User: The target is an ArsC family transcriptional regulator from Gammaproteobacteria.

Target sequence: MKSTDAKHSDNKIVGIKLFGIKNCDTVRKARQWLDSQGVKYQYHDFRDDGLSLETIQDWLNRIDSQALLNKRSTTWKNLDEATRSNLAEADIPALLAAHPTLIKRPVLEIGDRLSTGFNEKTWQQLIH

Starting minibinder: PPIELTPEEEKLLKEYLKYYLKNPKEFREKSDEERFVNIMRLVMGSEKRAKELWEVFKRRLKENQ

Model: All structures and binding effects discussed here come from computation rather than measurement.

User: Binder L12 rests against target L53 and A94, while binder K18 has no steady contact. If L12→M/K18→P were the only difference from the starting design, would binding remain the same?

Model: No, it is predicted to decrease, so the starting design stays. This candidate cannot be placed reliably on the target. Proline probably disturbs the first helix, but its effect cannot be separated from methionine's.

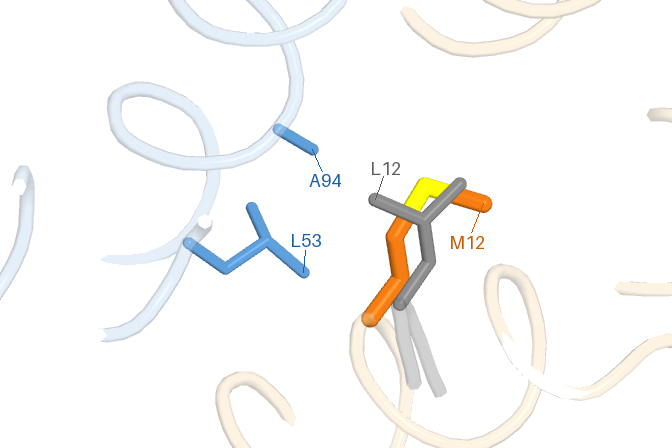
L12→M is shown with the old side chain in gray, the new one in orange, and target L53 and A94 in blue. Only one of the repeated predictions is pictured each time, with dashes for its possible hydrogen bonds; the description keeps to bonds found in a majority of the models.

User: Binder Y16 lies against target A90 and D91 and hydrogen-bonds to D91. Is the Y16→S candidate a weaker or stronger partner?

Model: Much weaker, the prediction suggests, and no dependable bound structure emerges. Serine keeps a hydroxyl, but is probably too short to reach the aspartate or cover the surface beneath the ring.

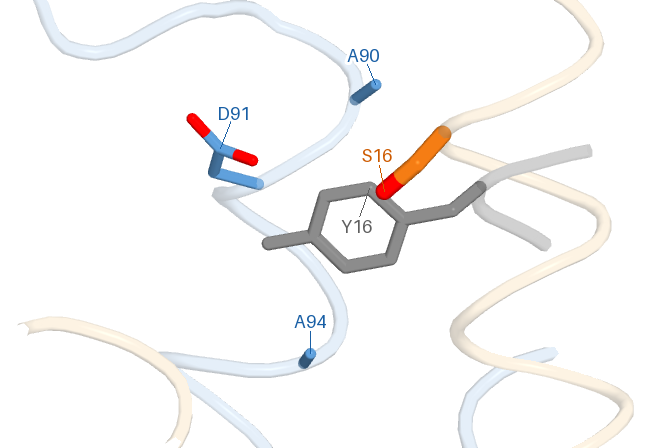
Y16→S is shown with target A90, D91 and A94.

User: Binder Y20 touches target A90, and binder N38 hydrogen-bonds to target T83. Tell me whether Y20→N/N38→D leaves binding better or worse.

Model: Worse, as modelled, and the new contacts are uncertain. Losing the ring could cost packing, and aspartate adds negative charge near an already acidic surface. Either substitution could be responsible.

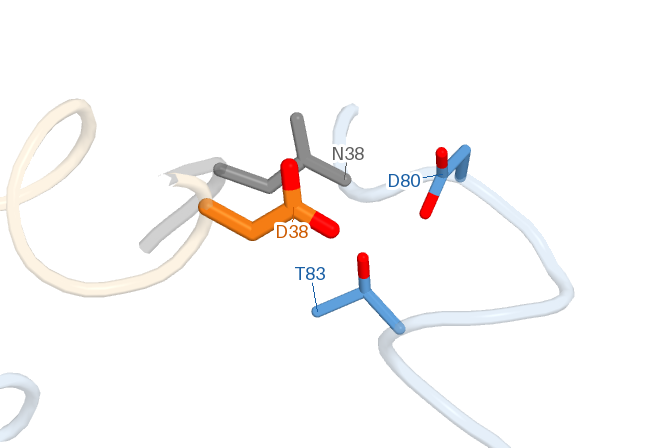
N38→D is overlaid on the earlier design's pose, with target D80 and T83.

User: Neither binder E8, in the first helix, nor E34, in the second, touches the target steadily. I'm tempted to drop E8→S/E34→I. Would that mean missing a better binder?

Model: Yes, keep it; predicted binding is far better, making this the best design so far. The binder shifts, with S8 meeting target L53 and forming a backbone hydrogen bond with Q57, while binder I34 only grazes target A82. Binder K11, Y19 and R35 gain contacts with target Q57, A88 and T83 respectively, though binder L12, I39 and L42 lose some packing. Removing the glutamates may ease repulsion from the acidic site, and a small serine may let the helix settle closer, but neither substitution can take sole credit.

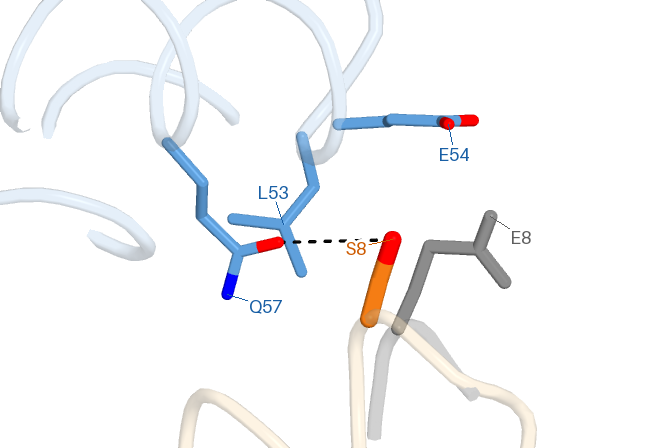
E8→S is shown with target L53, E54 and Q57, the old binder overlaid on the new pose.

User: Binder Y16 still holds target A90 and D91. Does Y16→W bind more tightly or more loosely than the best design so far?

Model: Far more loosely, by prediction, with no trustworthy placement. Tryptophan is aromatic too, but bulkier and without the hydroxyl, so the site probably depends on tyrosine's particular shape and its bond to target D91.

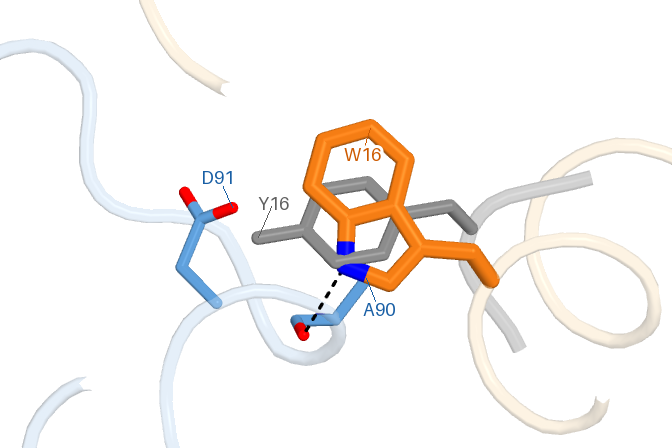
Y16→W is shown with target A90 and D91.

User: Binder Y19 lies across target A88, E89 and A90. If Y19→F were the only change, would binding remain the same?

Model: No, it is expected to fall sharply. Of those target residues, phenylalanine keeps only A88, although binder I39 and L42 pick up target D91 and H99. Only the hydroxyl is removed, so it may help position the ring, even with no hydrogen bond to the target evident.

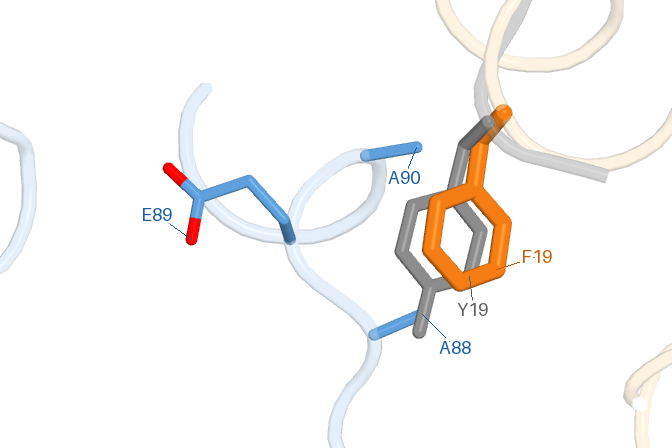
Y19→F is shown with target A88, E89 and A90.

User: Binder S8 contacts target L53 and Q57, and binder V43 sits among target A94, A97 and A98. Is S8→E/V43→S a weaker or stronger partner?

Model: Much weaker, it appears from the modelling, which leaves its position unresolved. Restoring glutamate may undo part of the earlier gain, while serine puts a polar group on a nonpolar alanine patch. Their shares of the loss are unknown.

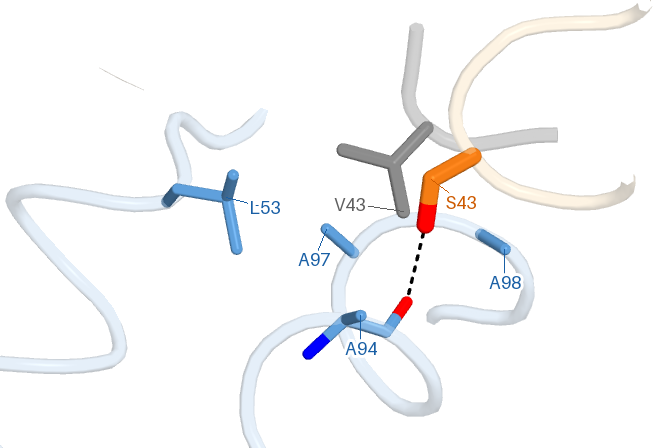
V43→S is shown with target L53, A94, A97 and A98.

User: Binder E15 just brushes target A90, while binder Y19 covers target A88 through A90. Tell me whether E15→K/Y19→L makes binding better or worse.

Model: Far worse in the prediction, with no clear bound arrangement. Leucine lacks both the ring and the hydroxyl, so the loss fits the phenylalanine result, though lysine may also contribute.

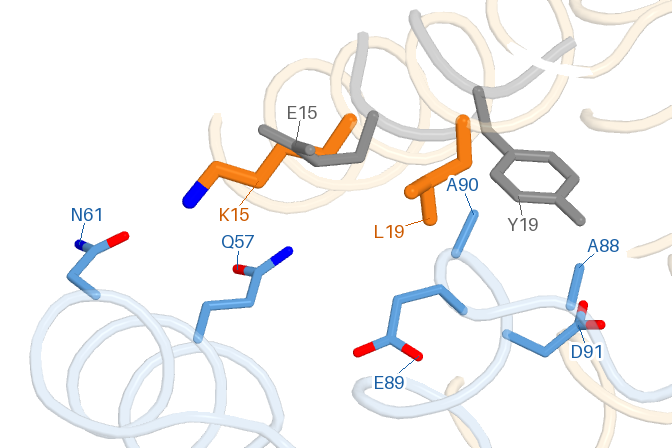
E15→K/Y19→L is overlaid on the earlier pose, with target Q57, N61 and A88 through D91.

User: Binder K11 leans on target Q57 and hydrogen-bonds to N61, and binder E15 skims target A90. Would dropping K11→T/E15→M mean missing a better binder?

Model: No, drop it; computed binding declines steeply. Binder T11 reaches target L53, and binder M15 meets target L53, Q57 and P93. Some contacts appear elsewhere, but binder S8 loses its hold on target L53 and Q57, and binder Y19 leaves target A88. The new contacts may displace more useful ones.

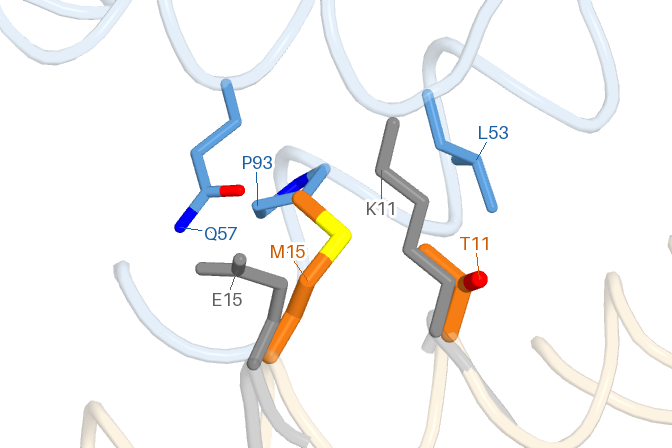
K11→T/E15→M is shown with target L53, Q57 and P93, the old binder overlaid on the new pose.

User: Binder K48, in the third helix, makes no lasting target contact. Does K48→E bind more tightly or more loosely than the best design so far?

Model: More tightly, as predicted, so it is carried forward with E8→S/E34→I. The glutamate has no steady contact either, though binder L42 gains packing against target H99. The contacts do not really explain the gain; an indirect effect on the binder's helices is possible.

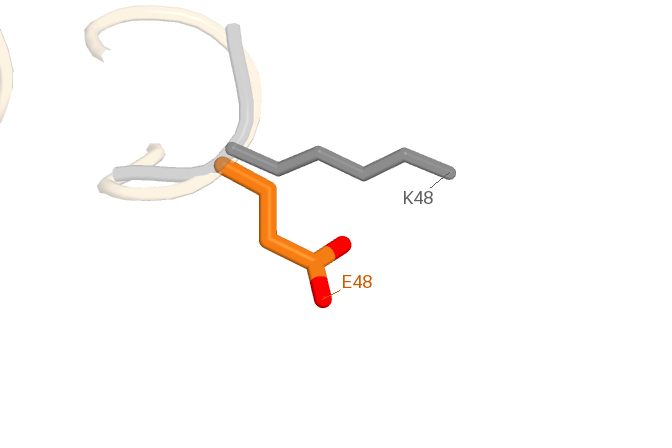
K48→E is shown with no target residue close enough to draw.

User: Binder L42 now nestles against target A98 and H99. With L42→I as the only difference, would binding remain the same?

Model: No, it is predicted to drop greatly. Isoleucine forms a backbone hydrogen bond with target H99, but its packing moves to target L79. Branching closer to the backbone probably keeps it from filling the space leucine occupies, despite their equal size.

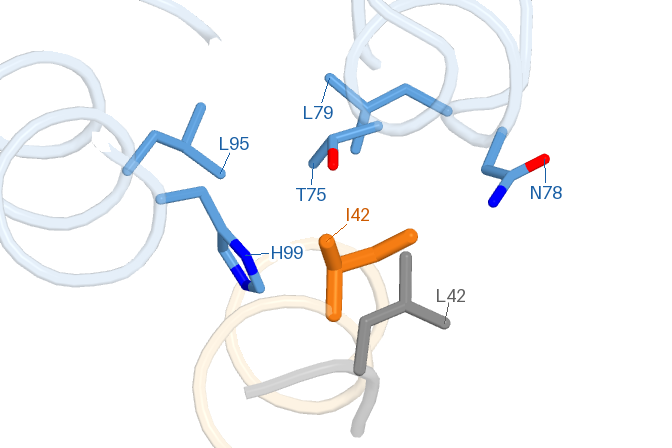
L42→I is shown with target T75, L79, L95 and H99, the old binder overlaid on the new pose.

User: Binder S8 touches target L53 and has a backbone hydrogen bond with Q57. Is S8→Q a weaker or stronger partner?

Model: Much weaker, the modelling suggests, without a reliable placement. Glutamine is uncharged, so avoiding negative charge here is apparently not enough. A longer side chain may prevent the close approach that serine allows.

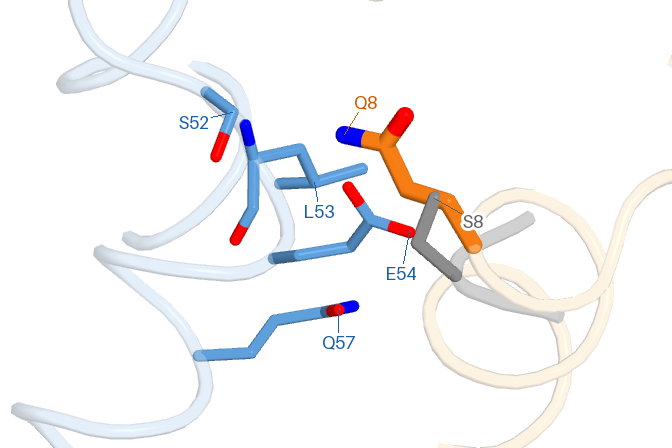
S8→Q is overlaid on the earlier pose, with target S52, L53, E54 and Q57.

User: Binder L12 contacts target L53, and binder Y20 only grazes target A88. Tell me whether L12→F/Y20→I leaves binding better or worse.

Model: Far worse, as computed, and its contacts cannot be assigned with confidence. Phenylalanine may crowd target L53, or the lost tyrosine may support the binder's own fold; this pair cannot distinguish the two.

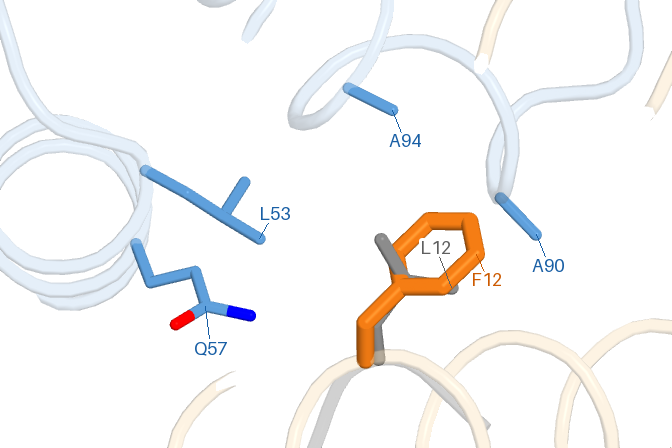
L12→F is overlaid on the earlier pose, with target L53, Q57, A90 and A94.

User: Binder L12 and V43 both touch target L53, and the valine also meets target A94, A97 and A98. If I skip L12→I/V43→W, do I miss a better binder?

Model: No, predicted binding is much poorer. Binder I12 touches target L53 and A94, while binder W43 keeps only target L53 and A97. Despite some new packing elsewhere, binder S8 loses its contacts and binder R35 loses a hydrogen bond to the backbone of target S85. Tryptophan may wedge the surfaces apart, though isoleucine could share the blame.

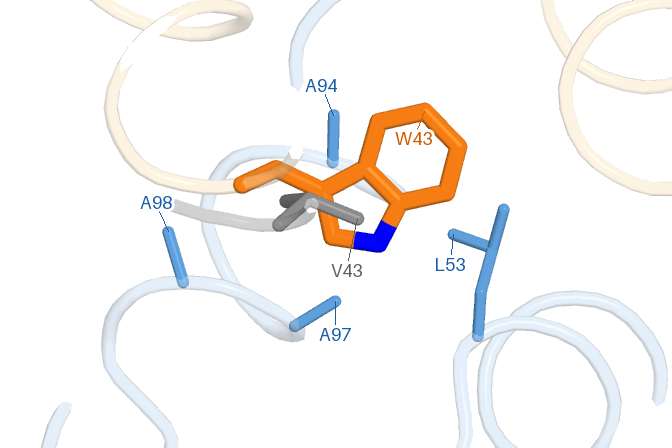
V43→W is shown with target L53, A94, A97 and A98.

User: Y16→Q replaces the tyrosine that covers target A90 and bonds to D91. Does this candidate bind more tightly or more loosely than the best design so far?

Model: Far more loosely, by prediction, with no settled position. Glutamine can donate a hydrogen bond, but it is shorter and more flexible, and probably cannot replace the ring's packing.

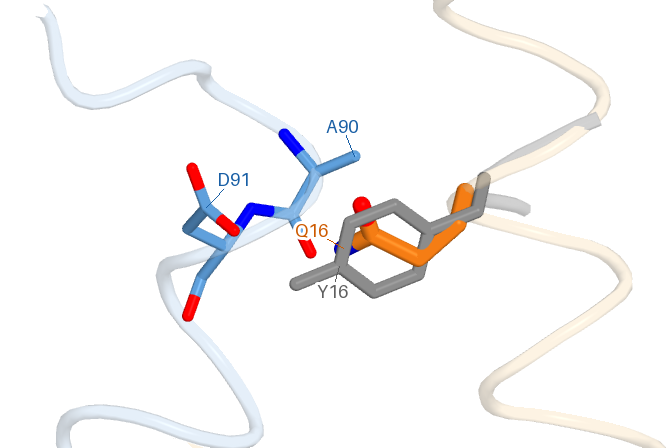
Y16→Q is overlaid on the earlier pose, with target A90 and D91.

User: If Y16→R, at that same contact with target A90 and D91, were the only difference, would binding remain the same?

Model: No, it is expected to decrease greatly. Arginine could in principle pair with target D91, yet no convincing complex emerges. Positive charge seems no substitute for a rigid ring with a well-placed hydroxyl.

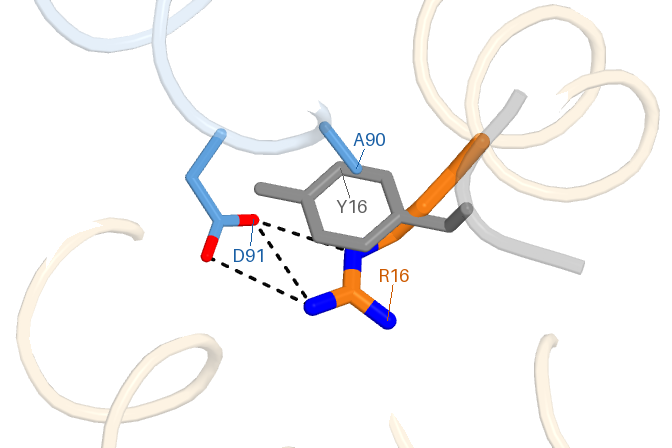
Y16→R is shown with target A90 and D91.

User: Which design is best overall?

Model: The one carrying E8→S/E34→I/K48→E, which has a confidently modelled interface and is predicted to bind far better than the start.

Final sequence: PPIELTPSEEKLLKEYLKYYLKNPKEFREKSDEIRFVNIMRLVMGSEERAKELWEVFKRRLKENQ

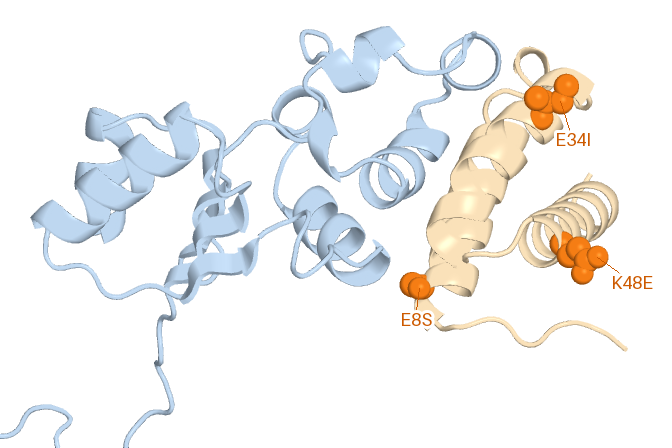
The final complex is shown with the target in pale blue, the binder in pale orange, and the side chains from E8→S/E34→I/K48→E as orange spheres.

User: What does this target want from a binder?

Model: The predictions favor two helices fitted closely to an alanine-rich surface, with polar anchors around target D91. On the binder's first helix, they favor small S8 beside target L53 and Q57, tyrosine at 16 bonding to target D91, and tyrosine at 19 over target A88 and A90. Binder K11 and L12 add packing, though neither is changed alone.

On the second helix, binder R35 forms a salt bridge with target D91 and bonds to the backbone of target S85 and N86. Binder N38 bonds to target T83, and binder I39 lies against target T83, A94 and L95; these three binder residues are supported mainly by their contacts. The predictions favor leucine at 42 against target A98 and H99 and, less certainly, compact nonpolar valine at 43 on the alanine patch. Binder E48 helps for unclear reasons, and the separate contribution of I34 is unknown.

They disfavor replacing binder Y16 or Y19, lengthening S8 or changing the branching of L42, and probably also proline within the first helix and bulky rings at 12 or 43.